User: The target is a heme-binding protein from Alphaproteobacteria.

Target sequence: MTMRNAWIAIVLSMLSSTAVRAEEAVVSYKSLGLELALDAARAALKECQKRGYQVAVAVVDRFGTPQVLLRDRFAGPHTPPTATGKAWTSASFRNSTTELNAISQPGMMQAGLRNLPNVVIIGGGVMIEGGGAMLGAIGVSGAPGGDADEACAKAGIAAIQDKLDF

Starting minibinder: DDEDEDDEDILFEYIRDNGKPYIKLDPNFTDEDFEEEEEALEDSENFEFMKELYENMKESWEKKKQ

Structure prediction before any mutation:
Amino acid sequence: MTMRNAWIAIVLSMLSSTAVRAEEAVVSYKSLGLELALDAARAALKECQKRGYQVAVAVVDRFGTPQVLLRDRFAGPHTPPTATGKAWTSASFRNSTTELNAISQPGMMQAGLRNLPNVVIIGGGVMIEGGGAMLGAIGVSGAPGGDADEACAKAGIAAIQDKLDF
Amino acid sequence: DDEDEDDEDILFEYIRDNGKPYIKLDPNFTDEDFEEEEEALEDSENFEFMKELYENMKESWEKKKQ
């Protein structure tokens, strides 16, 4: 156990430091898993059914990519693209579509949001958050108004919230 | 009986599992249901997802019909 052994240990330590810096140059993102996305979507659909509404429910991941889409048999034919658009919009702008509607009214500073392609500015889109991050979003379409759609969406999130607090 | 509460009145279910789309159709899905979805997807705003949904639904429906 001489000074040569000490030199070997120092070199190995420096190589480890280099590897750590390389891994920090690449970041990871948490995103909602399929099982929880299904659970949230089914819970939102069931809540709307209990309230007497026939809806479509969409869940997107943190990148806005659709993971789940459910359509009630009697939901209107416009509801699949609308629910998906609400979820995508909420994830993309990191806000509820209710709030986006409120800040984008004609004459307001953000009125131009309504002119962006694929944006749906009707209540019913809500972020799914956990562990301090946005994991995805849920969108509901087919209830009598955006507030009723949003209530169903929030019920879907509530059903999985315990599993998101990591 | 718990199963009746879980899937009651769902026309279709789309999932994306490990990047691959899957569609489950209502056992009572009909040609009229497919035509309605086709028209709705053609009229939707230009969403690449809606095109993917339609193509996968068409494939699933064609297999179910034989």

Advisor: All structures and binding outcomes here are computer predictions, not measurements.

User: The first mutant makes binder swaps I15->H and E36->K. I15 rests on target L34 and L38, while E36 touches target P77 and salt-bridges R71. What happens?

Advisor: Predicted affinity stays about level, so the starting design remains the template. H15 keeps both leucine contacts, while K36 has no lasting partner, suggesting that E36's bridge is dispensable here.

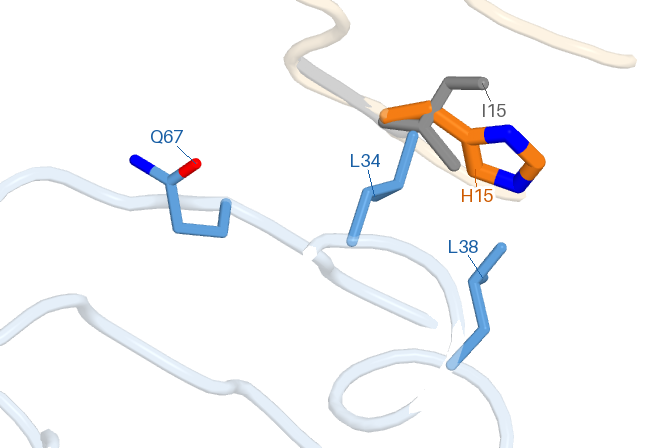
I15->H is shown with target L34, L38 and Q67 (old side chain gray, new orange, target blue). The close-ups each come from a single predicted structure, whose polar contacts are dashed; some don't hold up in repeat predictions, and the text doesn't count them.

User: What about F12->E with E36->N? F12 lies against target L69, R71 and P80 and shares a backbone hydrogen bond with R71, E36's salt-bridge partner.

Advisor: Predicted affinity falls steeply, and no reliable binding pose emerges. Putting a charge against leucine and proline is a plausible cause, though neither swap is isolated.

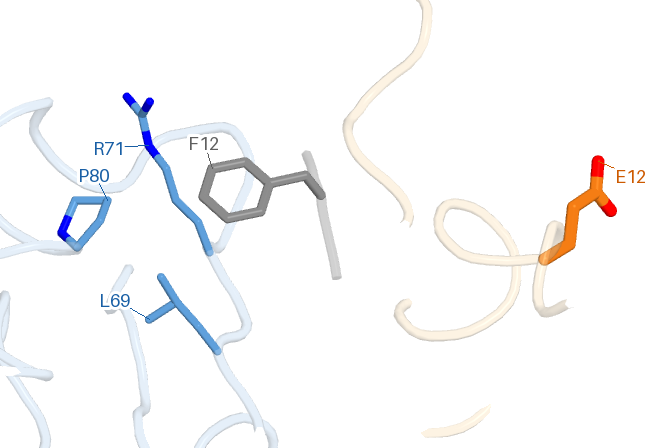
F12->E is overlaid on the template's pose beside target L69, R71 and P80.

User: Next come I15->R, S44->G, F47->W and Y54->L. On the target, I15 touches L34 and L38, S44 touches P81, and F47 touches G85 and N118. Y54 has no regular partner.

Advisor: This mutant comes out ahead in the prediction and becomes the template. R15 keeps both leucine contacts despite the like charge of nearby target R42. W47 adds target T84 and W88, while G44 and L54 make no lasting contact. The larger ring may help, but the four swaps share the credit.

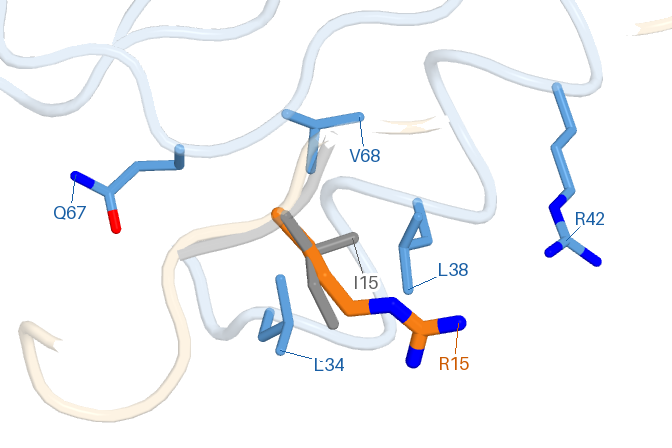
I15->R appears with target L34, L38 and R42.

User: How do L11->T and F12->V fare? Both old residues bond to target R71's backbone, with L11 against R71 and R73, and F12 against L69, R71 and P80.

Advisor: The mutant is expected to be a far weaker binder, with no dependable placement. Both smaller side chains suit a strand, so lost nonpolar packing seems the likelier problem.

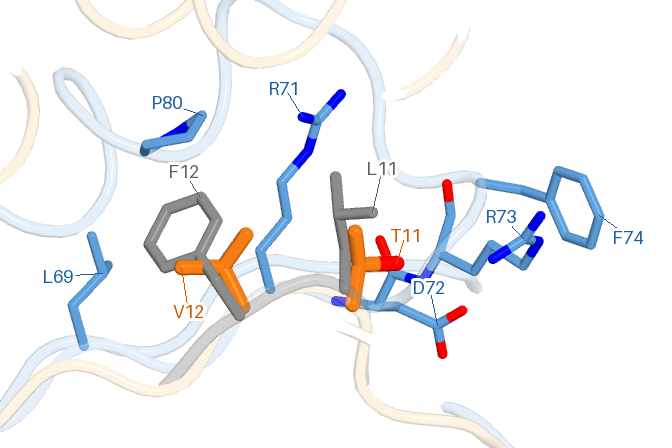
L11->T and F12->V are shown with target L69, R71, R73 and P80.

User: Suppose F12->V joins F29->M, E37->L and W47->F. F12 covers target L69, R71 and P80, F29 grazes R73, E37 salt-bridges R71, and W47 meets T84, G85, W88 and N118.

Advisor: It comes out far behind in the prediction. V12 keeps the backbone bond but loses the packing, M29 loses touch, and L37 only brushes the target. F47 retains W47's partners, so the trouble probably lies around target R71.

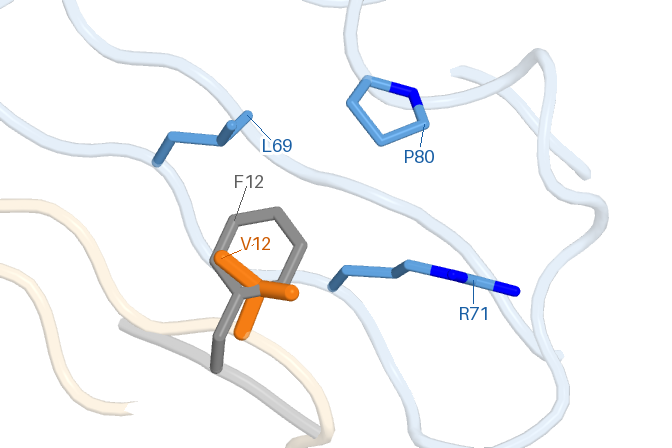
F12->V is drawn beside target L69, R71 and P80.

User: And I10->W, F12->D, D17->W and L53->F? I10 skims target L45, R71 and R73, F12 fills the L69/R71/P80 patch, D17 touches L34, and L53 touches L69.

Advisor: Predicted affinity falls sharply, leaving no trustworthy pose. Aspartate may suit F12's site poorly, though the bulkier swaps could also crowd the interface.

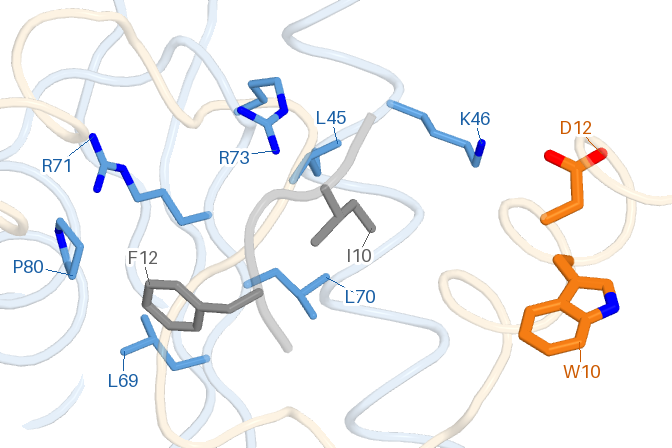
I10->W and F12->D are overlaid on the template's pose with target L45, L69, R71 and P80.

User: Consider R16->N, D17->I, F49->L and L53->K. R16 bonds to target Q67's backbone, D17 meets L34, F49 covers P66, L69 and T84, and L53 also contacts L69.

Advisor: A much weaker binder is expected, and its placement is uncertain. Removing a ring and adding a charge may spoil the hydrophobic cover over target L69.

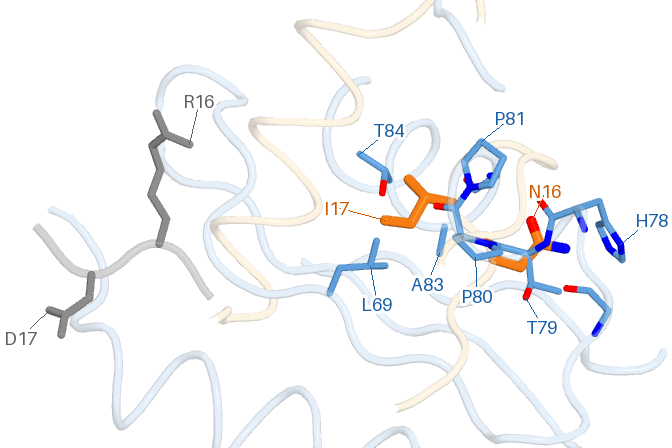
R16->N and D17->I are overlaid on the template's pose, with target L69, P80 and T84 drawn.

User: What of D26->I and E37->P? D26 salt-bridges target R73, and E37 does likewise with R71.

Advisor: The pair lands far behind in the prediction. I26 rests on target R73 without pairing charges, P37 grazes target P77, and binder E36 loses its bridge too. Proline may also distort the binder's second helix.

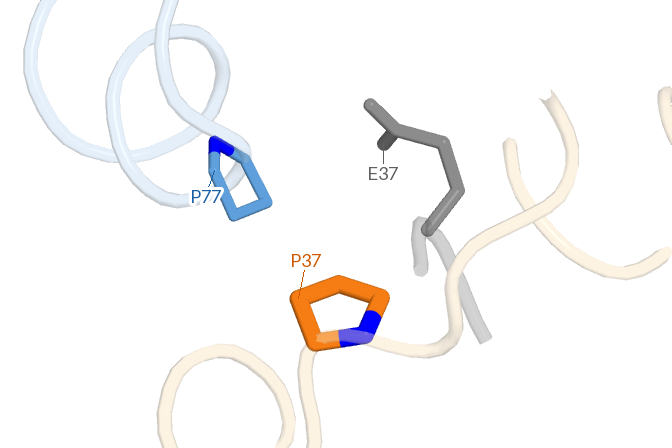
E37->P is shown near target P77, with the template overlaid on the new pose.

User: Now take D7->F, L11->V, E37->L and M50->F. D7 has no regular partner in this template. L11 contacts target R71 and R73, E37 bridges R71, and M50 meets P81 and T84.

Advisor: Predicted affinity falls a long way. F7 gains target R42 and L45, and F50 keeps M50's partners. V11 retains its backbone bond, but neither it nor L37, now on target P80, packs against R71. Those losses may contribute, though no single cause is clear.

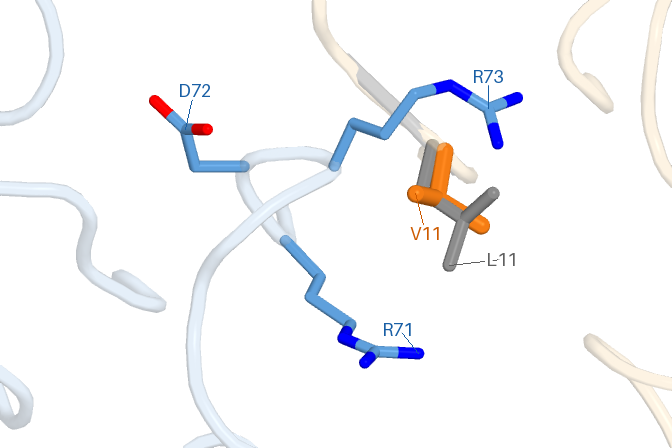
L11->V appears with target R71, D72 and R73.

User: How about D7->A, L11->F, D17->L and E37->Y? D7 is unengaged, L11 lies along target R71 and R73, D17 touches L34, and E37 bridges R71.

Advisor: This one comes out behind in the prediction. A7 stays free, F11 and L17 keep the old contacts, and Y37 spreads over target R71, P77 and P80. Neither binder position 36 nor 37 now bridges R71, which the added packing may not offset.

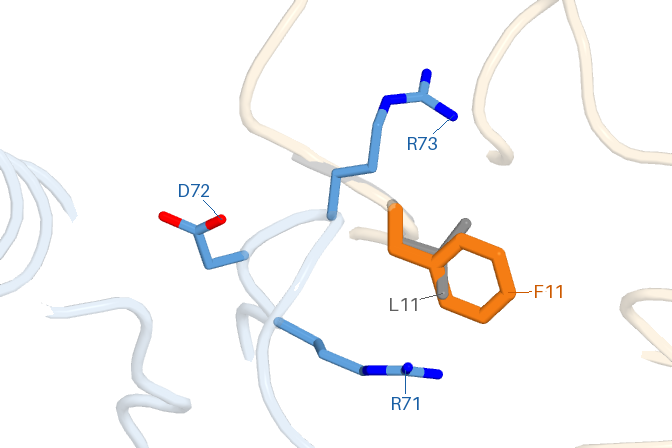
L11->F is drawn with target R71, D72 and R73.

User: Another mutant has F12->W, F29->N, D33->K and L53->E. F12 sits on target L69, R71 and P80, F29 brushes R73, D33 salt-bridges R73, and L53 touches L69.

Advisor: It is expected to bind far more weakly and has no credible pose. K33 could repel target R73, E53 brings charge to a nonpolar contact, and tryptophan may be too large.

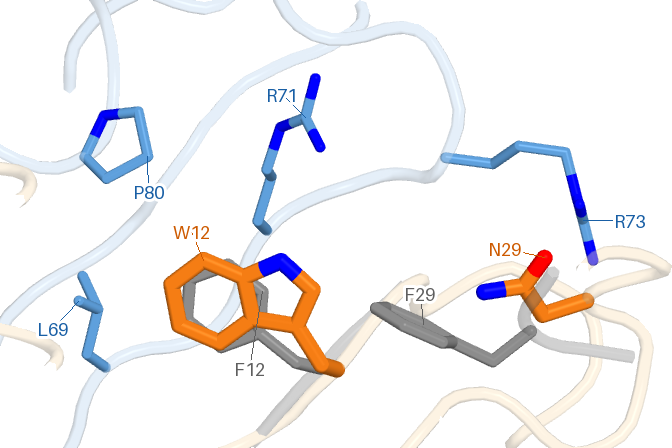
F12->W and F29->N are shown with target L69, R71, R73 and P80.

User: What follows from F12->E, D26->P, E37->L and W47->F? F12 occupies the target's L69/R71/P80 patch, D26 and E37 bridge R73 and R71 respectively, and W47 lies by T84 and W88.

Advisor: Predicted affinity falls heavily, with no reliable structure to inspect. Charge replacing the ring at binder position 12 is again a suspect.

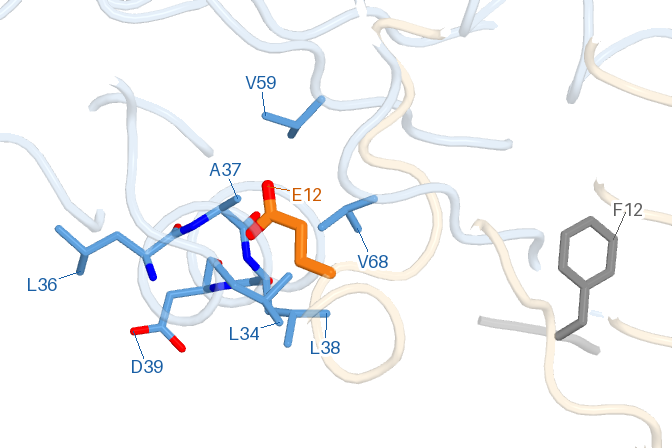
F12->E is overlaid on the template's pose, with target L34, L38 and V68 drawn.

User: And D33->N with E36->S? These acids pair with target R73 and R71, respectively.

Advisor: The mutant comes out far behind in the prediction and cannot be placed with confidence. Since E36->K is tolerated in the first mutant, losing D33's charge, or both charges together, may be what matters.

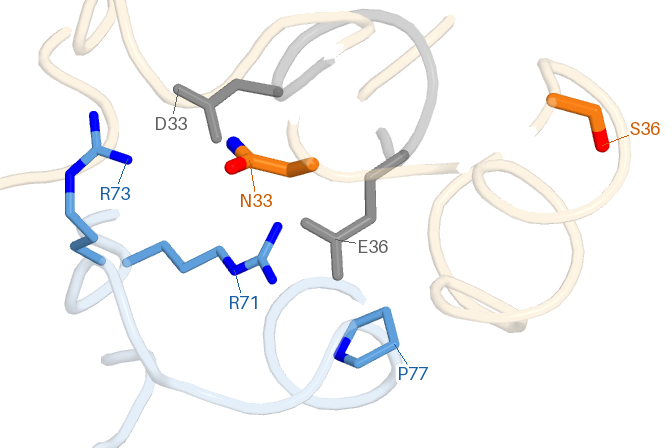
D33->N and E36->S are overlaid on the template's pose near target R71, R73 and P77.

User: Take D7->L, D26->Q, N28->E and A40->Y. D7 is free, D26 bridges target R73, N28 grazes it, and A40 rests on target P77.

Advisor: A far weaker binder is predicted, in a shifted pose. L7 meets target F74 and R73's backbone, but the other new residues lack lasting contacts, and binder D33 loses its bridge. Tyrosine's bulk or the lost charge pairing could be responsible.

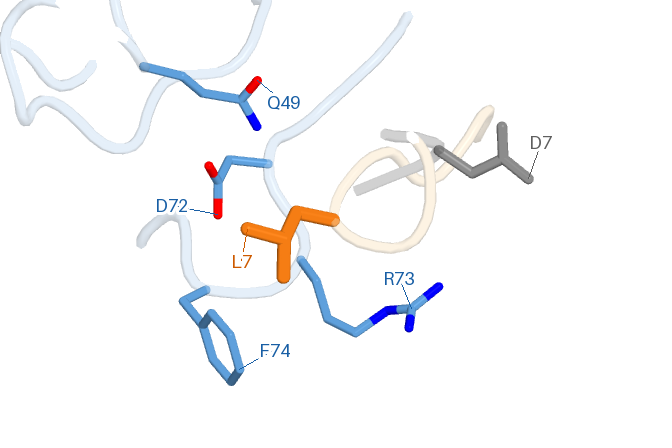
D7->L is shown with target R73 and F74, with the template overlaid on the new pose.

User: What do F12->I and D26->P do? F12 nestles against target L69, R71 and P80, and D26 pairs with R73.

Advisor: Predicted affinity falls greatly. I12 keeps only the backbone bond, P26 just skims target R73, and binder E36 loses its bridge, although binder N28 gains a hydrogen bond to R73. Hydrophobicity alone may not replace phenylalanine's reach.

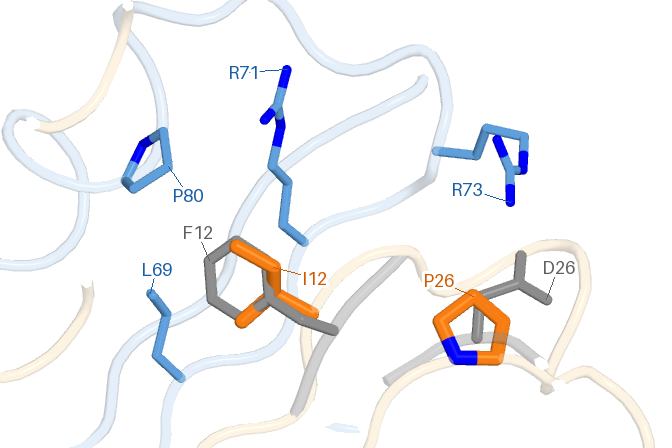
F12->I and D26->P appear with target L69, R71, R73 and P80.

User: How about I23->V and E37->L? I23 has no regular target contact, while E37 lies against target R71 and salt-bridges it.

Advisor: Predicted affinity rises, making this the template. V23 stays off the interface, L37 rests on R71 without the bridge, and binder A40 gains target H78, while M50 loses target T84. Leucine may suit arginine's nonpolar stem, though V23 could contribute. The earlier losses involving E37->L may therefore reflect its companion swaps.

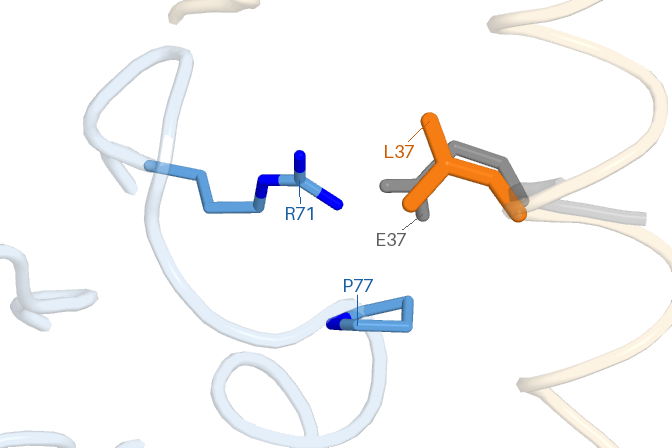
E37->L is drawn beside target R71 and P77.

User: And L11->V with M50->H? L11 contacts target R71 and R73, and M50 touches P81.

Advisor: The mutant is expected to be a weaker binder. Both new residues keep those partners, so direct contacts don't explain it. Elsewhere, binder L37 gains target P80, but I10, E13 and A40 lose target L45, L38 and H78, respectively, hinting at a looser fit.

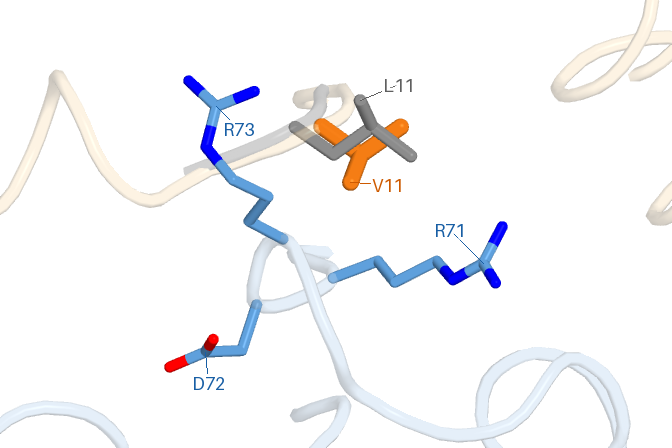
L11->V is shown beside target R71, D72 and R73.

User: Which design is best overall?

Advisor: The template carrying I15->R, I23->V, E37->L, S44->G, F47->W and Y54->L comes out far ahead of the start in the prediction. Its interface is confidently modelled, although W47 is no longer among its steady contacts.

Final sequence: DDEDEDDEDILFEYRRDNGKPYVKLDPNFTDEDFEELEEALEDGENWEFMKELLENMKESWEKKKQ

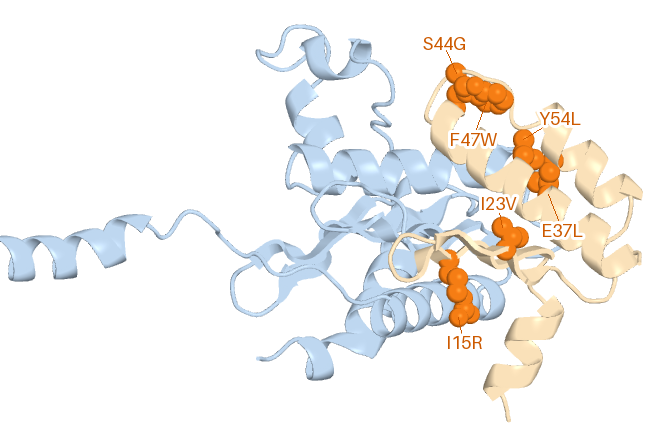
The final complex shows the target in pale blue and the binder in pale orange, with changed side chains as orange spheres.

User: What does this target want from a binder?

Advisor: The predictions favor a binder strand, L11 through R16, whose backbone pairs with target R71, L69 and Q67. They favor phenylalanine at position 12, against target L69, R71 and P80. Every mutant replacing it falls far behind, though always with other swaps present.

They also favor acids at binder positions 26 and 33 facing target R73, and nonpolar F49 and M50 over target P66, L69, P81 and T84. Small A40 fits beside target P77 and H78. Binder position 15 accepts varied side chains, and position 37 can trade its acid for leucine while E36 still bridges target R71.

The modelled losses argue against shrinking or charging binder position 12, charging position 53, putting proline in the second helix, or stripping the acids around target R73.